Designing an antibody Fv against S-adenosylmethionine decarboxylase proenzyme from Actinomyces

Target sequence: MSAVSLCSVSYKISGAEPHALNDLPTVESILLDAAWEAGLTAVSTAHHRFEPQGLSAVIILSESHIAAHTWPESGDGYVTLTSCRTLTPAQIEAVGEMVRRRLRARHVISSGTTL

Starting design, numbered sequentially along each chain: VH: EVQLQESGPSLVKPSQTLSLTCSVTGDLDIYYARSWIRKFPGNKLEYMGYIAYAGNTYYHPSLKSRISITRDTSKNQYYLQLNSVTTEDTATYYCASNRLDVWGAGTTVTVSS VL: DIVLTQSPATLSVTPGDSVSLSCRASQSVGRMLHWYQQKSHESPRLLIKYASTRMSGIPSRFSGSGSGTDFTLSINSVETEDFGMYFCQQGLQKSPTFGGGTKLEIK

Backbone model:
């Protein structure tokens, strides 16, 4: 083994409910449930609330992270998930659909890379 | 609004397989993982494992050789199998949502000859 | 596994008393510590999530505090319906763990 692999998935969120995008418990639960869906172990969390609104939240995993950044004023946000394990297409889809439903988003699209 | 209900036998003989069903109603968030937890006599709780929406399973290492969690999404049912049970597996078994915020009523299983 | 140690094992009190229940984690869990009540013949009920956030429908006499390794559940003016078992649970690890519980019983 000569190098650490990286799997990175980004989710772009549009048309989401502004109050959900600005609700820290909602955003954190999405990140924690994404970790559970992917079988990743959460070890700590951090966040920042912006004025007048908007959130940055991160779940630190044992070897990586999951983060969210939101813009309630436009109904936009994104989630980034990194892992040293390859995620299956089904896991990527499941996380995307969970994000869409909980934020009541019009669209959530994903793109991933493996390095 | 989500309701979970466990069902299955109340008595299982040692060395047999314990099989339980969790039936879910009112759950509109189909992407919840579903967990199994048991409570031993003496009030000790043990997390057993879960199945994610995509079908991936994750088990407590102490149970990994004996446990199987499966599901039937068309019936909204989740299943626990625990092989080669002993009297030490006597417990009340619960199914729950992934972060353990919604629990079923529990079903007590006695393992006895 | 992260070990959660609850103390005391038993609290004997009279309705109207105020009590504090302790949960100590073997390593930091940040704020990922949750409190459950389990009455006799009932399933566990989530009272407090993330150390201090009270769940909907839980009376205001219940409150939680702490972060890192030391956590407290407080009950102001215990009512007869509050007697039962109380468990803490950490949610940071992929395999959650529970404390051994505190029994709240009538004196």
């Amino acid at each position: 083994m000569s190098a650490v692999s990286l799997c990175s998935v980004s989710y772009k969120i549009s048309g989401a409910e502004p109050h959900a995008l600005n609700d820290l418990p909602t955003v954190e639960s999405i990140l924690l449930d994404a970790a559970w869906e992917a079988g990743l172990t959460a070890v700590s969390t951090a966040h920042h609330r912006f004025e007048p609104q908007g959130l940055s939240a991160v779940i630190i995993l044992s070897e990586s992270h999951i983060a969210a950044h939101t813009w309630p004023e436009s109904g936009d946000g994104y989630v980034t998930l990194t892992s040293c394990r390859t995620l299956t297409p089904a896991q990527i889809e499941a996380v995307g659909e969970m994000v869409r439903r909980r934020l009541r988003a019009r669209h959530v699209i994903s793109s991933g890379t493996t390095l | 609004e989500v309701q979970l209900q466990e069902s299955g036998p109340s008595l299982v003989k040692p060395s047999q397989t314990l099989s339980l069903t969790c039936s879910v109603t009112g759950d509109l968030d189909i992407y919840y993982a579903r967990s199994w937890i048991r409570k031993f006599p003496g009030n000790k709780l043990e997390y057993m494992g879960y199945i994610a929406y995509a079908g991936n399973t994750y088990y407590h290492p102490s149970l990994k050789s004996r446990i199987s969690i499966t599901r039937d999404t068309s019936k909204n049912q989740y299943y626990l199998q625990l092989n080669s049970v002993t009297t030490e597996d006597t417990a009340t078994y619960y199914c729950a949502s992934n972060r353990l915020d919604v629990w079923g009523a529990g079903t007590t299983v006695t393992v006895s000859s | 596994d992260i070990v959660l140690t609850q103390s005391p094992a038993t609290l004997s009190v009279t309705p109207g008393d105020s009590v504090s229940l302790s949960c100590r984690a073997s390593q930091s869990v940040g704020r990922m510590l949750h409190w459950y009540q389990q009455k006799s013949h009932e399933s566990p009920r989530l009272l407090i999530k993330y150390a201090s956030t009270r769940m909907s429908g839980i009376p205001s006499r219940f409150s939680g505090s702490g972060s890192g390794t030391d956590f407290t559940l407080s009950i102001n003016s215990v009512e007869t319906e509050d007697f039962g078992m109380y468990f803490c649970q950490q949610g940071l690890q992929k395999s959650p763990t529970f404390g051994g519980g505190t029994k709240l019983e009538i004196k």

Every structure and every statement about binding here comes from computation, not experiment.

What happens with Y to L at heavy-chain position 32, together with P to I at light-chain position 96?

Result: The pair is predicted to be tolerated, with no real gain, so the starting design remains the reference. In CDR-H1, the tyrosine only grazes target R102, and the leucine only grazes D33 and R102. In CDR-L3, isoleucine takes over the proline's nonpolar contact with target W36.

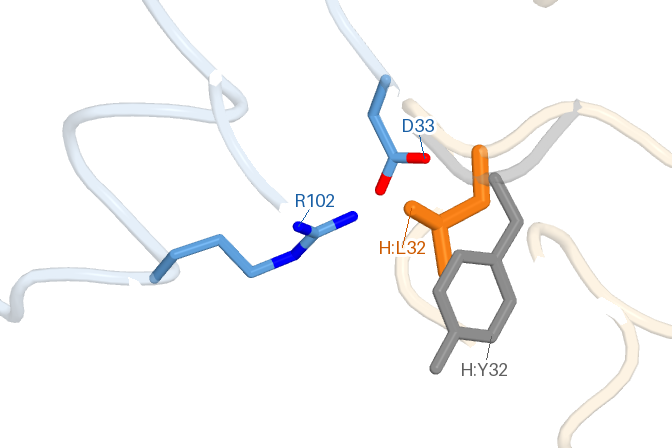
Heavy-chain Y to L at position 32 beside target D33 and R102, with the old side chain gray, the new one orange and target residues blue. Only one of the repeated predictions is pictured each time, with dashes for its possible hydrogen bonds; only those that persist from model to model count as bonds in the text.

How does the design respond to heavy-chain L to S at position 28 and Y to S at position 32, plus light-chain M to L at position 32?

Result: This variant is predicted to bind more tightly, and all three mutations enter the reference. Heavy-chain position 28, previously without a steady contact, makes a backbone hydrogen bond to target R101. Heavy-chain S32 still just brushes R102, while the light-chain leucine in CDR-L1 keeps methionine's contacts with target L32 and T45. Heavy-chain A33 now meets target W36, though heavy-chain Y58 loses its contacts. Smaller side chains may let CDR-H1 settle closer, but no single mutation can be credited.

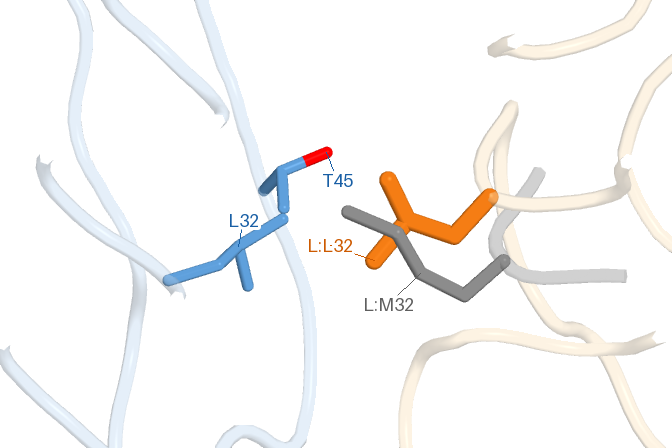
Light-chain M to L at position 32, with target L32 and T45.

What about heavy-chain S to L at position 32, with light-chain G to S at position 91 and K to R at position 94?

Result: The combination is predicted to be damaging and is set aside. The leucine reaches target D33 and M98, but heavy-chain A33 and R99 stop packing against W36. Light-chain S91 adds only a faint touch on target L32. The arginine keeps lysine's hydrogen bond to the target G39 backbone, loses L40 and T41, and remains near the like-charged R85.

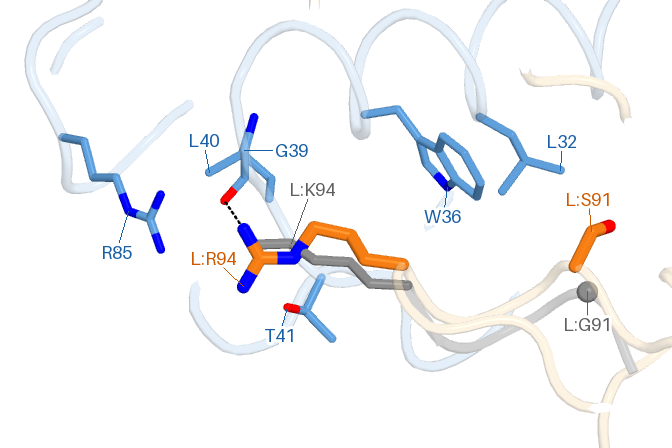
Light-chain K to R at position 94 and G to S at position 91, with target L32, W36, G39, L40, T41 and R85.

And heavy-chain S to L at position 32 with only light-chain G to S at position 91?

Result: Binding is predicted to be much weaker than the reference's. The leucine finds no steady partner, the serine hardly reaches target L32, and heavy-chain A33 again loses W36. Since the previous trial differs only by light-chain R94, that arginine appears to soften the damage.

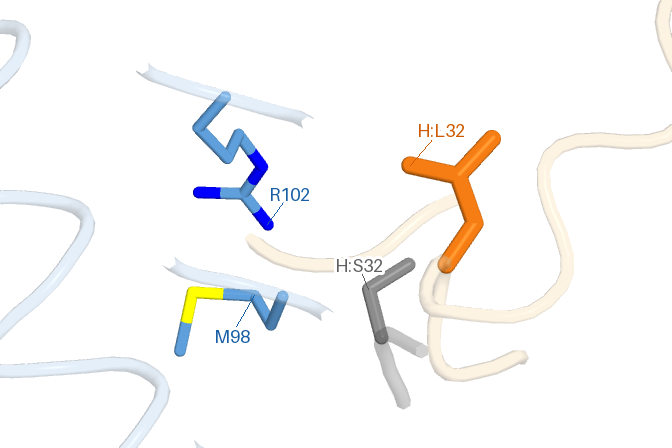
Heavy-chain S to L at position 32, with target M98 and R102.

What follows from three light-chain mutations, Y to V at position 50, T to L at position 53 and L to V at position 92?

Result: They are predicted to be severely damaging. In the reference, light-chain Y50 in CDR-L2 lies against target P25 and L32 and hydrogen bonds to S29. Light-chain T53 also meets P25, and light-chain L92 covers target A42 and V43. Valine has neither tyrosine's reach nor its hydroxyl, which may matter, but the variant has no reliable modelled placement from which to read contacts.

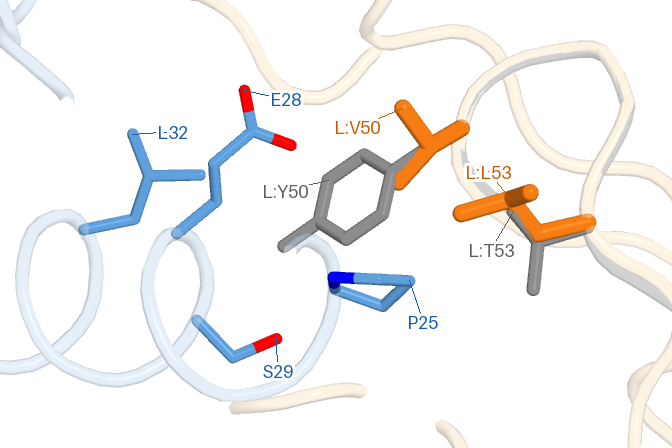
Light-chain Y to V at position 50 and T to L at position 53, overlaid on the reference's pose, with target P25, E28, S29 and L32.

Where do heavy-chain Y to M at position 50 and A to S at position 52 lead, alongside light-chain Y to H at position 50?

Result: The variant is predicted to bind far more weakly. Heavy-chain Y50 in CDR-H2 normally rests on target W36 and hydrogen bonds to its backbone, whereas methionine makes no lasting contact. The antibody docks differently, with heavy-chain position 52 leaving target E37 to bond with E63, and the histidine lying on target L32 and W36. Losing both tyrosines plausibly unseats it.

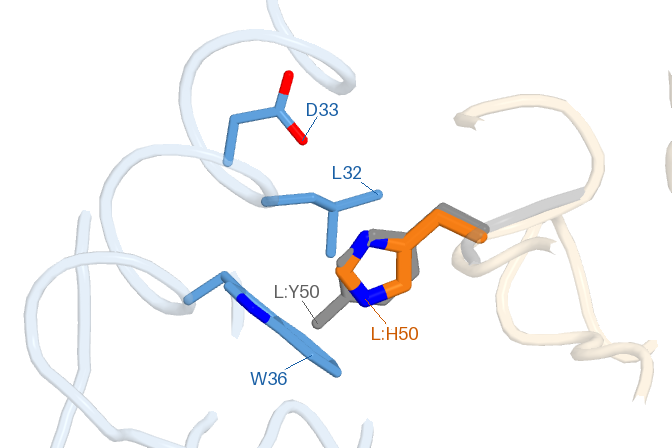
Light-chain Y to H at position 50, with the reference overlaid on the variant's pose, beside target L32, D33 and W36.

Suppose both chains take Y to E at position 50, and the light chain also takes P to L at position 96. What then?

Result: The set is predicted to be strongly damaging. The heavy-chain glutamate scarcely reaches target W36, and the leucine loses the proline's contact with it. The light-chain glutamate keeps target P25 but gives up S29 and L32, and sits near E28. Charge repulsion probably compounds the loss of aromatic packing.

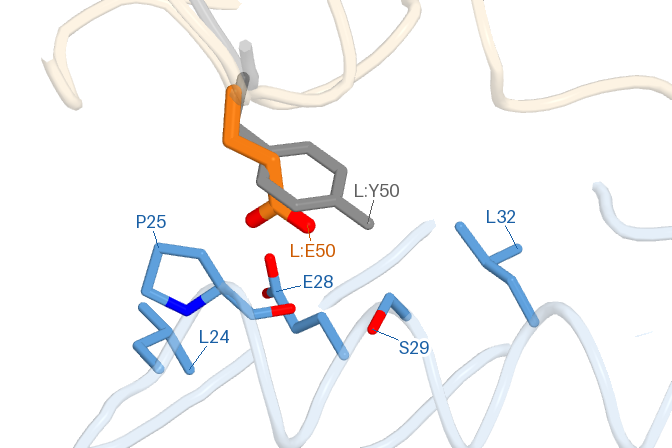
Light-chain Y to E at position 50, with target L24, P25, E28, S29 and L32.

What is the effect of heavy-chain S to L at position 32 and A to I at position 33?

Result: Much weaker binding is predicted. The alanine's contact with target W36 disappears, and the antibody adopts another pose, in which the leucine merely skims target R85 and the isoleucine skims E63. Two adjacent, larger side chains may be more than this part of CDR-H1 can accommodate.

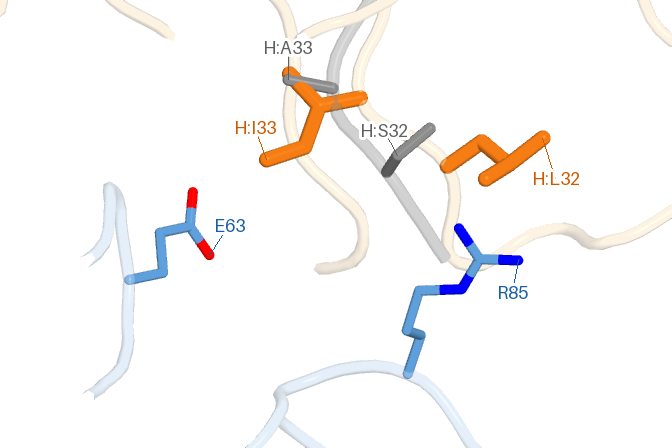
Heavy-chain S to L at position 32 and A to I at position 33, with the reference overlaid on the variant's pose, beside target E63 and R85.

How does heavy-chain Y to S at position 50 fare with light-chain L to F at position 92?

Result: Together they are predicted to be very damaging. Serine still touches target W36 but lacks the tyrosine's hydrogen bond to its backbone. Phenylalanine, though larger than leucine, trades packing on target A42 and V43 for glancing contacts with L32 and A42. The pose shifts, and heavy-chain Y47 and R99 lose W36.

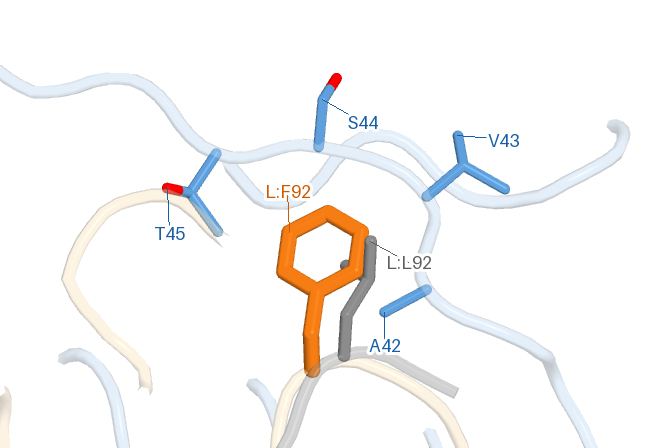
Light-chain L to F at position 92, with target A42, V43, S44 and T45.

What comes of heavy-chain Y to F at position 58 with light-chain K to R at position 94?

Result: These mutations are predicted to be tolerated, leaving binding about level and the reference unchanged. Heavy-chain position 58 has no steady target contact with either ring, so its hydroxyl seems dispensable. The arginine keeps the bond to the target G39 backbone, adds one to T41 and packs against W36. Heavy-chain R99 meanwhile loses W36, perhaps offsetting those gains.

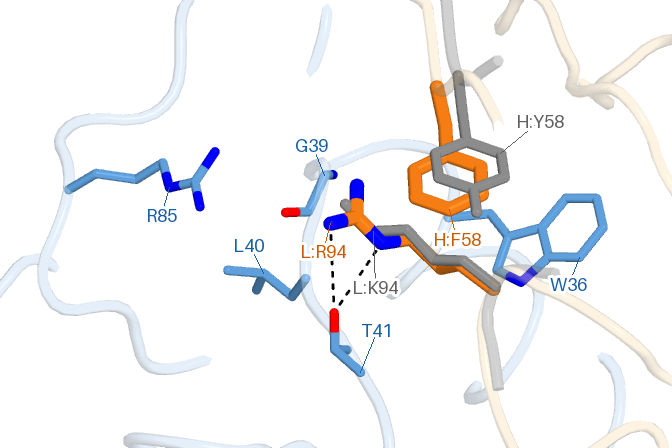
Light-chain K to R at position 94 and heavy-chain Y to F at position 58, with target W36, G39, L40, T41 and R85.

What if heavy-chain D to Q at position 29 and S to M at position 35 accompany light-chain Y to W at position 50?

Result: The design is predicted to bind much more weakly. Neutral glutamine cannot make the aspartate's salt bridges to target R101 and R102, and methionine loses the serine's slight touch on W36. In the different pose that results, the glutamine's backbone bonds to target R85, and the tryptophan lies on target L32, D33 and W36, without the tyrosine's bonds to S29.

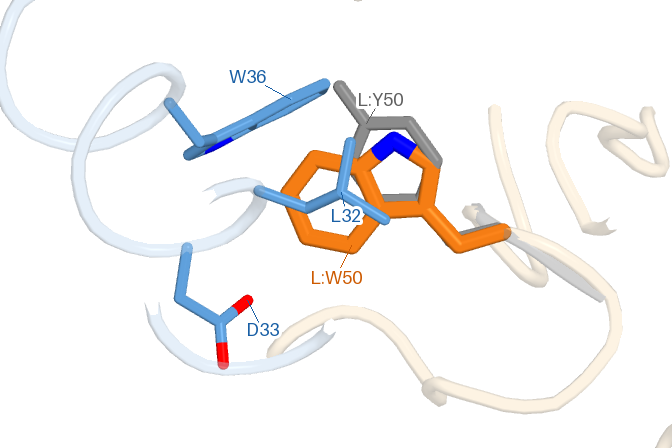
Light-chain Y to W at position 50, with the reference overlaid on the variant's pose, beside target L32, D33 and W36.

What do light-chain G to S at position 91 and P to I at position 96 do together?

Result: This pairing is predicted to be highly damaging. The local contacts explain little, since position 91 has none before or after and isoleucine retains target W36. Elsewhere, light-chain R31 loses its salt bridge to target E28. The isoleucine was tolerated in the first trial, so suspicion falls on the serine, possibly because CDR-L3 needs glycine's backbone freedom.

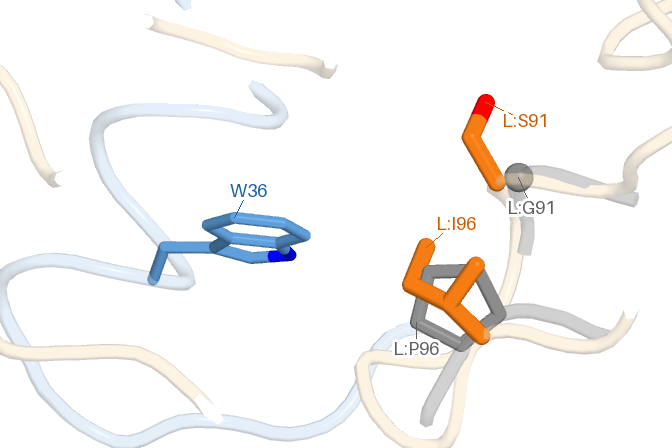
Light-chain G to S at position 91 and P to I at position 96, with target W36.

How does binding change with heavy-chain S to K at position 35 and R to S at position 99?

Result: It is predicted to weaken greatly. Heavy-chain R99 in CDR-H3 lies along target L32, D33 and W36 and forms a salt bridge with D33. Serine, short and uncharged, keeps none of this. The lysine packs against W36, where the old serine hardly reached, but apparently cannot compensate.

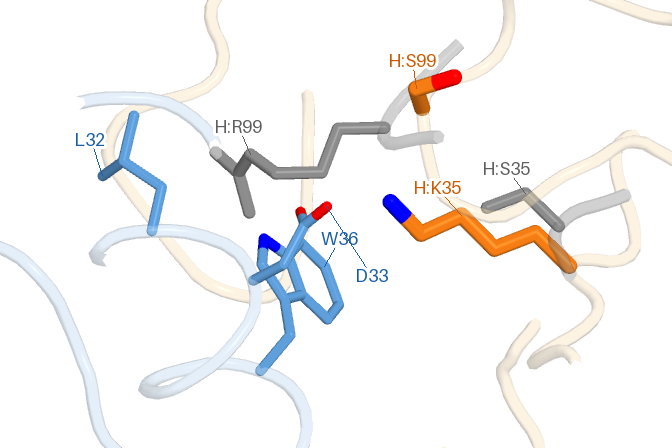
Heavy-chain R to S at position 99 and S to K at position 35, with target L32, D33 and W36.

What happens when position 50 goes from Y to I in the heavy chain and Y to P in the light chain?

Result: The two are predicted to be severely damaging, and no trustworthy pose emerges. Neither replacement offers an aromatic ring or a hydroxyl, so the heavy-chain hydrogen bond to target W36 and the light-chain bonds to S29 are presumably lost. Proline may also distort CDR-L2.

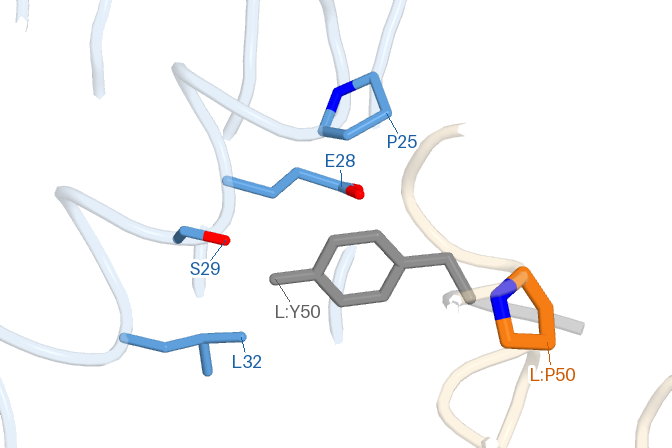
Light-chain Y to P at position 50, overlaid on the reference's pose, with target P25, E28, S29 and L32.

What about light-chain K to R at position 94 with P to I at position 96?

Result: The pair is predicted to be advantageous, and both mutations join the reference. The arginine keeps the bond to the target G39 backbone, exchanges L40 and T41 for W36, and no longer sits close to R85. Isoleucine maintains the proline's contact with W36, and heavy-chain R99 gains a hydrogen bond to target S29. Neither mutation brought a gain with its earlier partners, so the benefit may depend on both enclosing the tryptophan.

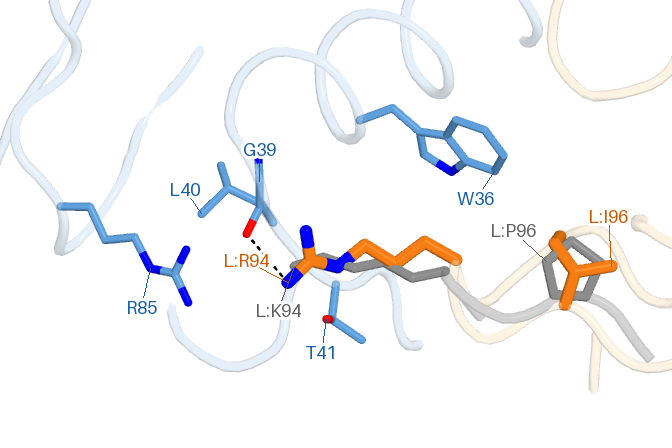
Light-chain K to R at position 94 and P to I at position 96, with target W36, G39, L40, T41 and R85.

How does this reference take heavy-chain S to L at position 32, A to I at position 33 and L to G at position 100?

Result: Far weaker binding is predicted. Heavy-chain position 32 swaps the hydrogen bond it now makes to target R102 for packing on E37, A94, V95 and M98. Position 33 keeps target W36, and position 100 has no steady contact either way. However, the pose shifts, breaking the heavy-chain S28 bond to target R101 and the D29 salt bridge to R102. The extra packing seems to cost these polar anchors.

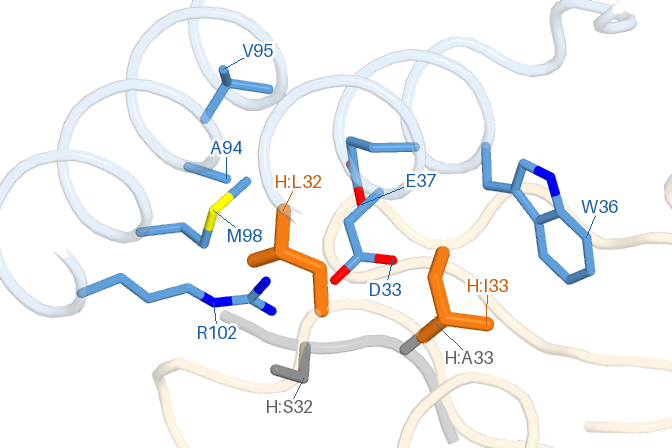
Heavy-chain S to L at position 32 and A to I at position 33, with target D33, W36, E37, A94, V95, M98 and R102.

What results from heavy-chain S to T at position 35, with light-chain R to N at position 94 and I to N at position 96?

Result: These are predicted to be very damaging. All three positions lose contact with target W36, and the arginine's bond to G39 goes too. The antibody sits elsewhere, with light-chain N94 just brushing target V43 and S62. Short, polar asparagines are probably poor cover for a large aromatic ring.

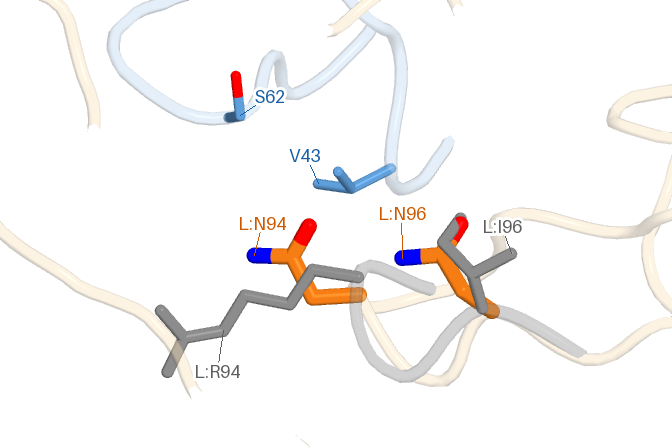
Light-chain R to N at position 94 and I to N at position 96, with the reference overlaid on the variant's pose, beside target V43 and S62.

The best design overall carries heavy-chain S28 and S32 with light-chain L32, R94 and I96, and is predicted to bind much more tightly than the start, with a confidently modelled interface.

Its sequence: VH: EVQLQESGPSLVKPSQTLSLTCSVTGDSDIYSARSWIRKFPGNKLEYMGYIAYAGNTYYHPSLKSRISITRDTSKNQYYLQLNSVTTEDTATYYCASNRLDVWGAGTTVTVSS VL: DIVLTQSPATLSVTPGDSVSLSCRASQSVGRLLHWYQQKSHESPRLLIKYASTRMSGIPSRFSGSGSGTDFTLSINSVETEDFGMYFCQQGLQRSITFGGGTKLEIK

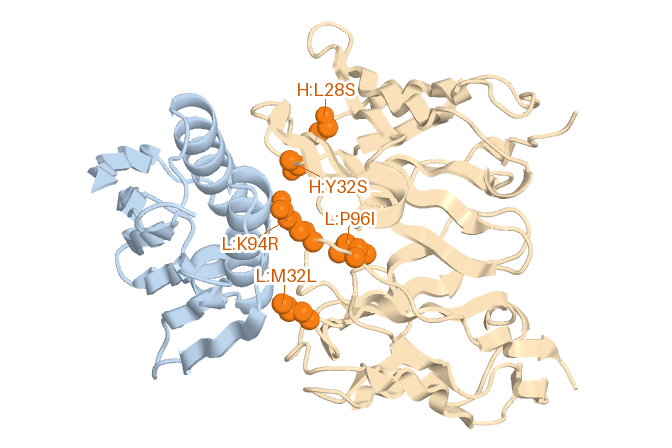
The final complex, with the target pale blue, the binder pale orange and side chains that differ from the start as orange spheres.

What does this target want from a binder? The predictions favor surrounding target W36 with heavy-chain Y50, a small heavy-chain A33, the long side chains of heavy-chain R99 and light-chain R94, and nonpolar light-chain I96. Along the same helix, they favor light-chain Y50 for packing and hydrogen bonding at target P25, S29 and L32, and positive charges from heavy-chain R99 and light-chain R31 opposite target D33 and E28. The heavy-chain backbone at positions 53 and 54 bonds to target E37.

On the other helix, they favor acidic heavy-chain D29 facing target R101 and R102, with serines at heavy-chain positions 28 and 32 and heavy-chain Y31 against target A94 and M98. Leucines at light-chain positions 32 and 92 cover the target from A42 to T45.

The predictions disfavor replacing either Y50, enlarging heavy-chain positions 32 and 33 together, giving light-chain position 91 a serine, removing the salt bridges, or putting short polar residues at light-chain positions 94 and 96. Because the mutations came in groups, these preferences remain inferences.